Designing a nanobody against a tail assembly chaperone

The target is a tail assembly chaperone, or possibly one domain of it.

Target sequence: MSEKVKVTVGAKAYSFHDQSTGITIARGEERELTLRQLGSKKIQMALNSGHLRMIADKNKVEKYSASDLDKLEKKLTAQFEKGMEVAKIAKAYTLEELTLIAARHEIVAEQNDTPVTLVQALLEEFEEQSK

Starting nanobody: QVQLQESGGGLVQAGGSLRLSCAASGRTFRIIEMGWFRQAPGKEREFVAAVDWSSGSTYNADSVKGRFTISRDNAKNTVSLQMNSLKPEDTAVYYCAALALDLLTGKIQLYWGQGTQVTVSS

The predicted pose of the binder on its target:
Amino acid sequence: MSEKVKVTVGAKAYSFHDQSTGITIARGEERELTLRQLGSKKIQMALNSGHLRMIADKNKVEKYSASDLDKLEKKLTAQFEKGMEVAKIAKAYTLEELTLIAARHEIVAEQNDTPVTLVQALLEEFEEQSK
Amino acid sequence: QVQLQESGGGLVQAGGSLRLSCAASGRTFRIIEMGWFRQAPGKEREFVAAVDWSSGSTYNADSVKGRFTISRDNAKNTVSLQMNSLKPEDTAVYYCAALALDLLTGKIQLYWGQGTQVTVSS
């Protein structure tokens, strides 16, 4: 099942219609849109003006429980303790996983971070804690 | 915020191939869907192809079906577009687009790259 983004009509409008995508959204209606639909010029203008607004998907955020992150972090720590090469460690995780682990340690992922740069930053944190 | 960096554009003869690449970077985010749009001079931006990040399902516009292949690398947050059998009608600025969720706030936004020029000579 593909993930989709929910959109709704802003408070100042009764409805929205885009002929190019065939999308119609009534007041109070939440509508799931694909990237193709969201890329429409009219829909983009409506999002910029507040005629439409995106709705947060907090259920997707909760996919990674604290227990899941604890398990991932335990695995990462074991790899650090074994002295594994940073590049090899990085291949075992997604950027999303490493970003969430880094956030737990107050390391904010920045523009141009990669799995390798995040593993390196986490390794430095691990080494500091081992002093 | 997510930043998108395209690469791989250029000049190519009709019938030739190009491979575009786009990498997403930034703070704590999860990609929902990534893809490509294009805009030729004097025309509206049009959809080219997209890939759903969780399922890997791909979607192509009819005009490029069978010629363009979109692919993803989840670990690098990178999407690529292999463009084969290029036609002069494919000449456009190609824009990478991404729907991404900020994992700390739950906010979702559509992000755009700055575009890369593809020119197909006859």

The site spans helices, strands and loops, mixing hydrophobic target residues such as Val5, Leu35, Leu38 and Met54 with polar ones such as Glu3, Arg36, Gln44 and Lys60. The binder is a 122-residue nanobody whose framework carries three variable loops, CDR1 to CDR3. Numbering runs sequentially along each chain and follows no antibody scheme.

All structures and binding effects here are computed, not measured, and may be mistaken. Each mutant is made from and compared with the working design, the best so far.

1. The substitution p.Gly35Ala, at the end of CDR1, reduces predicted binding. Binder Gly35 only grazes target Leu35, yet with alanine the nanobody cannot be placed reliably on the target. There may be no room for even a methyl group, and the starting design stays.

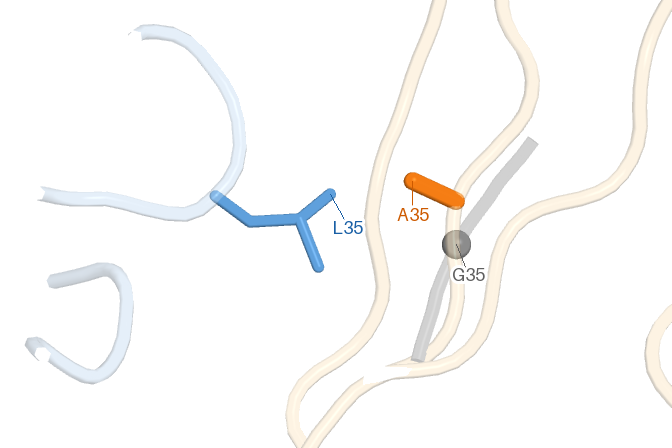
Close-up of p.Gly35Ala with target Leu35, with the old residue in gray, the new side chain in orange and the target in blue. Throughout, dashed lines are the polar contacts of just the one model drawn; the description keeps to bonds found in a majority of the models.

2. With p.Leu99Val in CDR3, predicted binding is improved, and this mutant becomes the working design. Leucine rests against target Val5, Leu35 and Leu38, whereas valine reaches only Val5, and binder Leu101 leaves target Val61. Lost contacts do not explain a gain, though the shorter, branched side chain may suit the loop's shape.

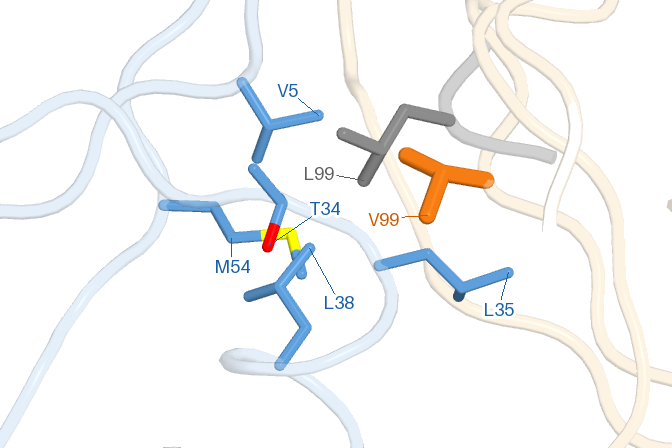
The p.Leu99Val substitution with target Val5, Leu35, Leu38 and Met54.

3. The CDR2 substitution p.Asp52Ile is favored by the calculation and carried forward. Aspartate lies just within reach of target Glu3, while isoleucine has no lasting partner. Binder Tyr59 now lies against target Arg36 and hydrogen-bonds to the backbone of Leu35 and Arg36, although binder Arg45 loses its hydrogen bond to the backbone of target Gly39. Removing a negative charge near a glutamate may let the nanobody settle differently.

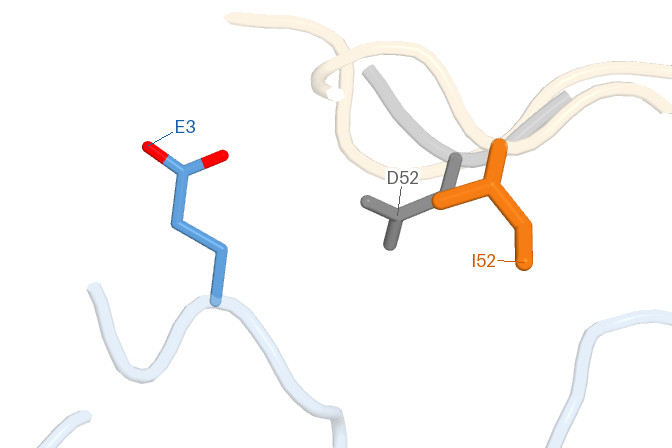
The p.Asp52Ile substitution with target Glu3.

4. Introducing p.Ile108Leu in CDR3 leaves predicted binding essentially unchanged. Both isomers cover target Val5 and Met54, and leucine adds Ala56. Binder Trp112 gains a hydrogen bond to target Gln44, but binder Arg30 loses its salt bridge to target Glu96, and binder Val99 loses target Leu38, which it reaches in the current working design. These changes seem to cancel, and isoleucine stays.

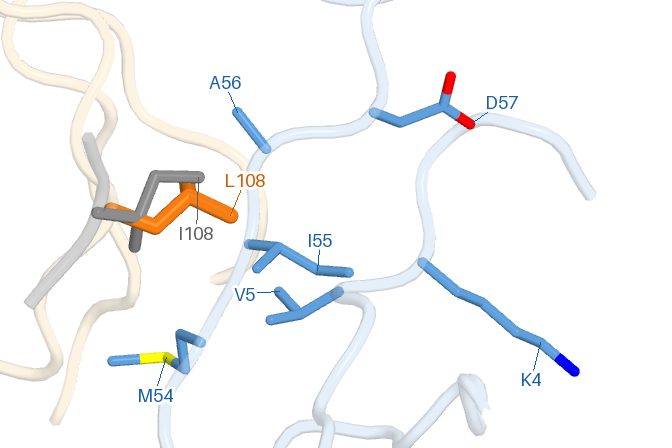
The p.Ile108Leu substitution with target Val5, Met54 and Ala56.

5. Combining p.Arg30Ile in CDR1 with p.Ile108Leu is predicted to be tolerated, without a gain, so neither is kept. Binder Ile30 gives up the salt bridge to target Glu96 and merely brushes Lys60, while binder Leu108 holds target Met54 but not Val5. Binder Val99 and Leu110 lose target Leu38 and Gln44, respectively. The salt bridge appears dispensable.

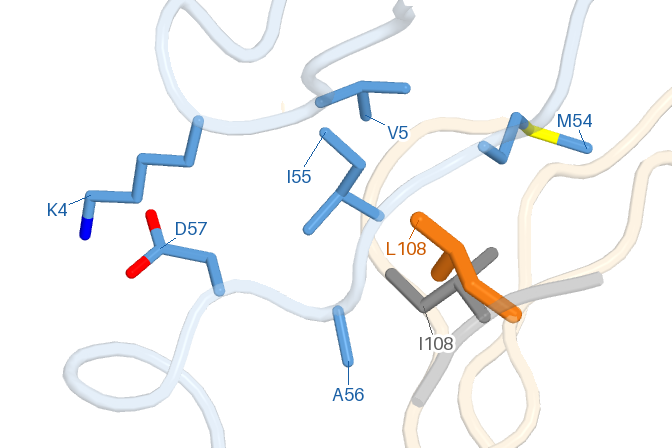
The p.Ile108Leu substitution of this mutant with target Val5, Met54 and Ala56.

6. The mutant carrying p.Gly35Pro in CDR1 and p.Val99Ala in CDR3 scores far below the working design. Binder Gly35 borders target Leu35, and binder Val99 covers target Val5 and Leu38, but the mutant yields no dependable complex. Proline may distort the backbone and alanine may leave a hollow, and their effects cannot be separated.

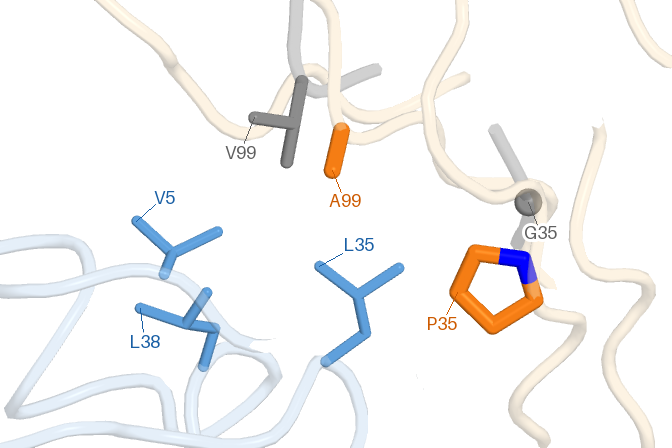
The p.Val99Ala and p.Gly35Pro substitutions with target Val5, Leu35 and Leu38.

7. At the base of CDR3, p.Ala97Ile brings a large predicted loss. Alanine's methyl group sits against target Leu35, and with isoleucine no convincing binding mode emerges. The larger side chain probably takes space that the target's leucine needs.

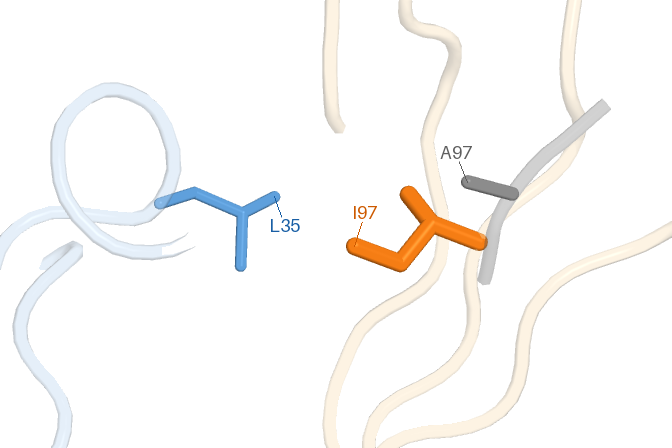
The p.Ala97Ile substitution with target Leu35.

8. Together, p.Ala100Thr and p.Leu101Ser in CDR3 give a predicted gain, and both join the working design. Neither original residue holds a stable contact, nor does threonine, and serine only skims target Lys60. Binder Gly106 gains a backbone-to-backbone hydrogen bond with target Asp57, while binder Leu103 and Leu110 lose target Glu96 and Gln44, respectively. Polar side chains may favor a different loop shape, but neither substitution can take the credit alone.

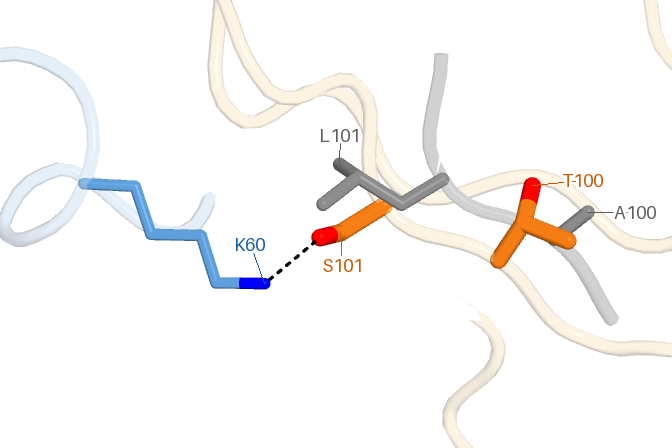
The p.Leu101Ser and p.Ala100Thr substitutions with target Lys60.

9. The CDR3 substitution p.Thr105Ala is disfavored by the calculation. Threonine lightly touches target Ala56 and Val61, and alanine keeps hold of neither. A new hydrogen bond from binder Arg27 to the backbone of target Ala103 does not make up the difference. Threonine may help support the loop beside binder Gly106.

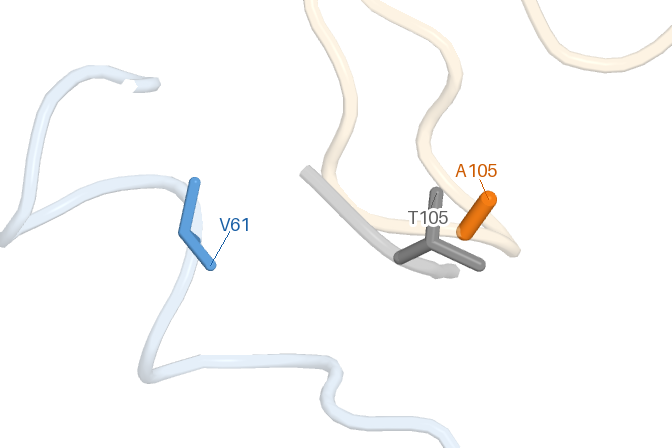
The p.Thr105Ala substitution with target Val61.

10. Pairing p.Arg30Pro in CDR1 with p.Leu110Ile in CDR3 sharply reduces predicted binding. Binder Arg30 forms a salt bridge with target Glu96 and lies against the like-charged Lys60, while binder Leu110 meets target Leu38. The mutant's placement is too uncertain to give contacts. Proline's rigidity, isoleucine's branching near the backbone, or both could be responsible.

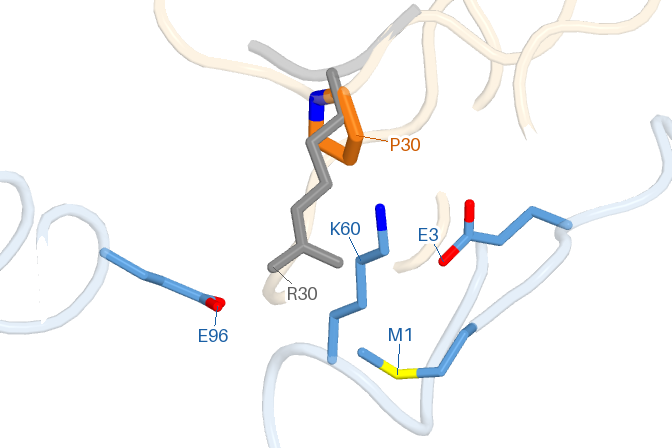
The p.Arg30Pro substitution, superimposed on the earlier design's pose, with target Met1, Glu3, Lys60 and Glu96.

11. In CDR1, p.Ile32Asp is predicted to be severely damaging. Isoleucine lies against target Val5, whereas aspartate forms a salt bridge with target Lys60, and binder Ala50 loses target Leu35. The new ion pair probably cannot repay the lost hydrophobic packing and the cost of drawing a charge out of water.

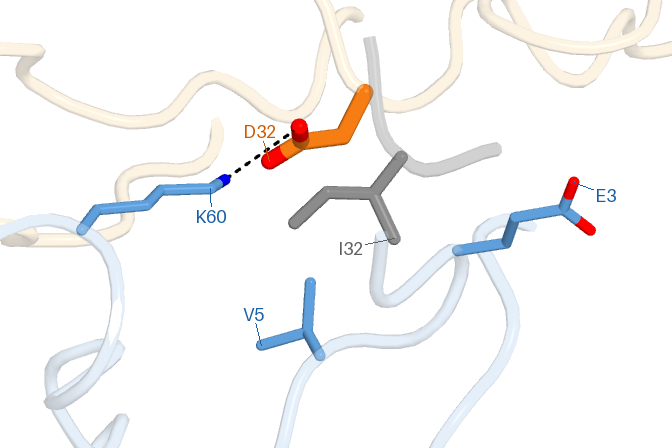
The p.Ile32Asp substitution with target Glu3, Val5 and Lys60.

12. The CDR1 mutant p.Gly35Arg scores far below the working design. Glycine's faint contact with target Leu35 gives way to a complex that cannot be modelled with confidence. A long, charged side chain seems ill suited to a tight space beside a leucine.

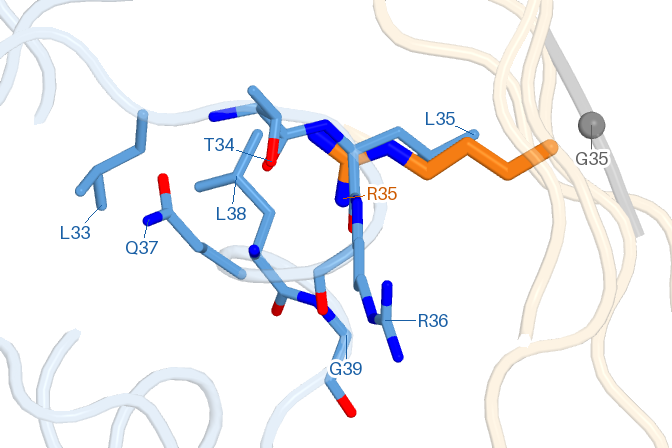
The p.Gly35Arg substitution, superimposed on the earlier design's pose, with target Leu33 through Gly39.

13. With p.Arg27Leu in CDR1 and p.Tyr59Phe in CDR2, predicted binding is reduced. Binder Leu27 preserves arginine's contact with target Val108, and binder Leu103 regains target Glu96. Phenylalanine, lacking tyrosine's hydroxyl, loses the hydrogen bonds to the backbone of target Leu35 and Arg36, along with the packing against Arg36. That is the likelier cause, though neither substitution is tested alone.

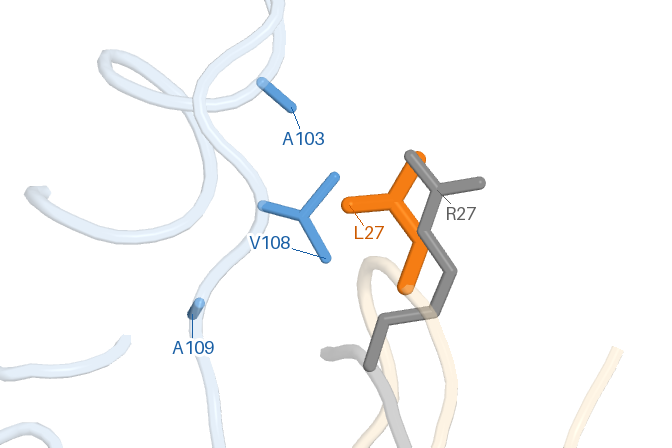
The p.Arg27Leu substitution with target Ala103, Val108 and Ala109.

14. The combination of p.Ser54Asp in CDR2 and p.Leu110Gly in CDR3 is strongly disfavored by the calculation. Binder Ser54 has no persistent partner, binder Leu110 covers target Leu38, and the mutant finds no reliable position. Glycine removes a hydrophobic side chain and aspartate may repel target Glu3, so either could contribute.

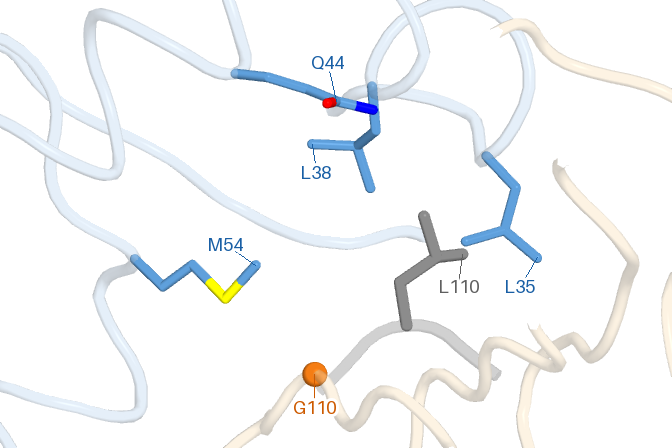
The p.Leu110Gly substitution with target Leu35, Leu38, Gln44 and Met54.

15. For p.Gly35Asn in CDR1, the predicted loss is large. Where glycine just meets target Leu35, asparagine leaves no trustworthy model of the complex. Since small, polar and charged replacements all lose, the likely constraint is space or backbone geometry.

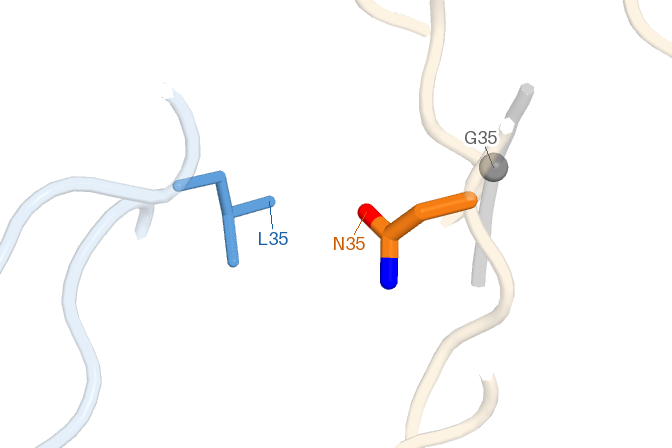
The p.Gly35Asn substitution with target Leu35.

16. The CDR3 mutant with p.Val99Leu and p.Ser101His scores below the working design. Binder Leu99 meets target Val5 and Leu38 as valine does, and histidine lies more fully against target Lys60 than serine. Binder Glu33, Phe37 and Leu110 gain target Thr34, Arg36 and Gln44, respectively, and the charge of binder Arg30 moves away from target Lys60. However, binder Ala50 loses target Leu35, and binder Gly106 loses its hydrogen bond to target Asp57. These losses may outweigh the added packing.

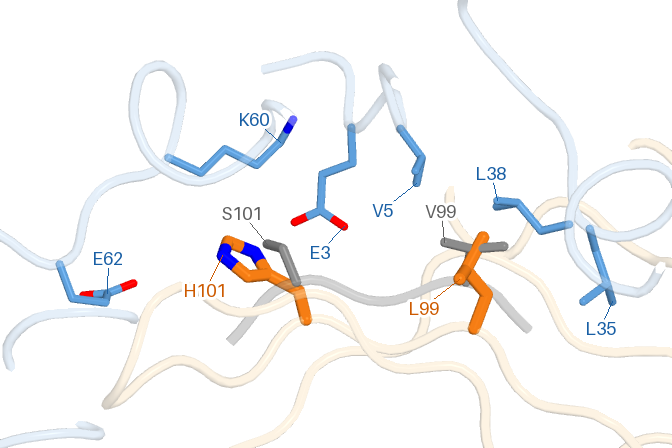
The p.Val99Leu and p.Ser101His substitutions with target Val5, Leu35, Leu38 and Lys60.

17. Making p.Lys107Gln and p.Leu110Phe together in CDR3 is predicted to be advantageous, and both are kept. Glutamine, like lysine, only grazes target Ala56. Leucine reaches target Leu38 alone, whereas phenylalanine spans Leu35, Leu38, Gly39 and Gln44. Binder Phe37 gains target Arg36, binder Val99 gains target Leu35, and binder Trp112 hydrogen-bonds to target Gln44. The broad ring plausibly fits this helical surface better, although its effect is not isolated.

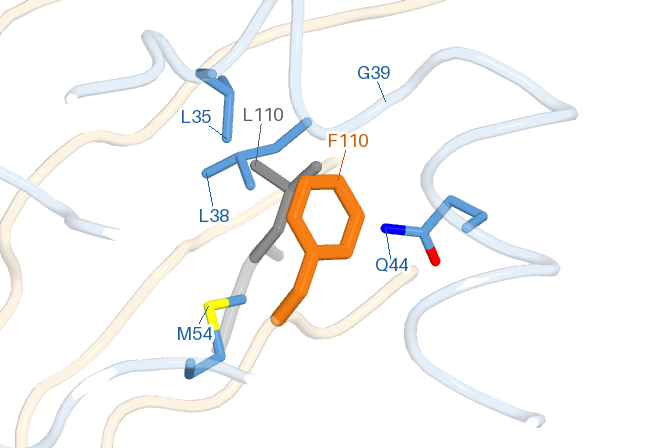
The p.Leu110Phe substitution with target Leu35, Leu38, Gly39, Gln44 and Met54.

Mutant 17 is the best design overall, carrying p.Asp52Ile, p.Leu99Val, p.Ala100Thr, p.Leu101Ser, p.Lys107Gln and p.Leu110Phe. Its predicted binding is greatly improved over the start, with moderate confidence in the modelled interface.

Final sequence: QVQLQESGGGLVQAGGSLRLSCAASGRTFRIIEMGWFRQAPGKEREFVAAVIWSSGSTYNADSVKGRFTISRDNAKNTVSLQMNSLKPEDTAVYYCAAVTSDLLTGQIQFYWGQGTQVTVSS

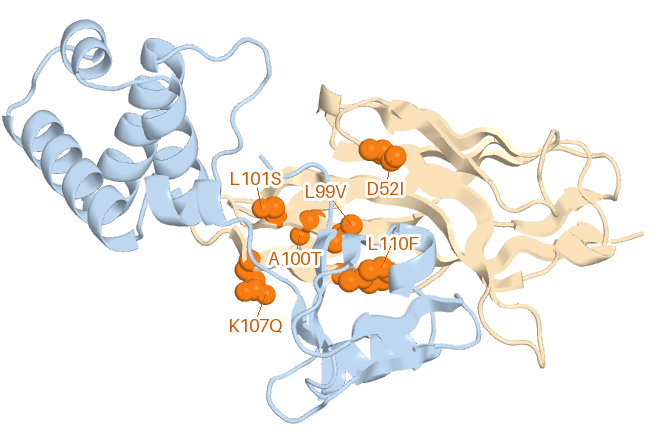
The final complex, with the target in pale blue, the binder in pale orange and side chains that differ from the start as orange spheres.

The predictions favor a binder that fits closely around target Leu35 and covers the neighboring hydrophobic surface. Binder Phe37, Val99 and Phe110 supply nonpolar bulk around that leucine, while the small Gly35, Ala50 and Ala97 appear to leave it room. Hydrophobic binder Ile32 and Ile108 cover target Val5, with Ile108 also reaching Met54, and leucine is tolerated in place of Ile108. Binder Leu103 and Leu104 extend the packing to target Leu100.

Around this core, the favored design makes hydrogen bonds to the target backbone through binder Glu33, the Tyr59 hydroxyl and the Gly106 backbone, and to target Glu3 and Gln44 through binder Ser54 and Trp112. The calculation prefers isoleucine to aspartate at binder position 52, threonine to alanine at 105, and small polar residues at 100 and 101 taken together.

The predictions argue against any side chain at binder position 35, added bulk at 97 and a negative charge at 32. On the weaker evidence of paired substitutions, they also discourage proline at 30, isoleucine or glycine at 110, and removal of the Tyr59 hydroxyl.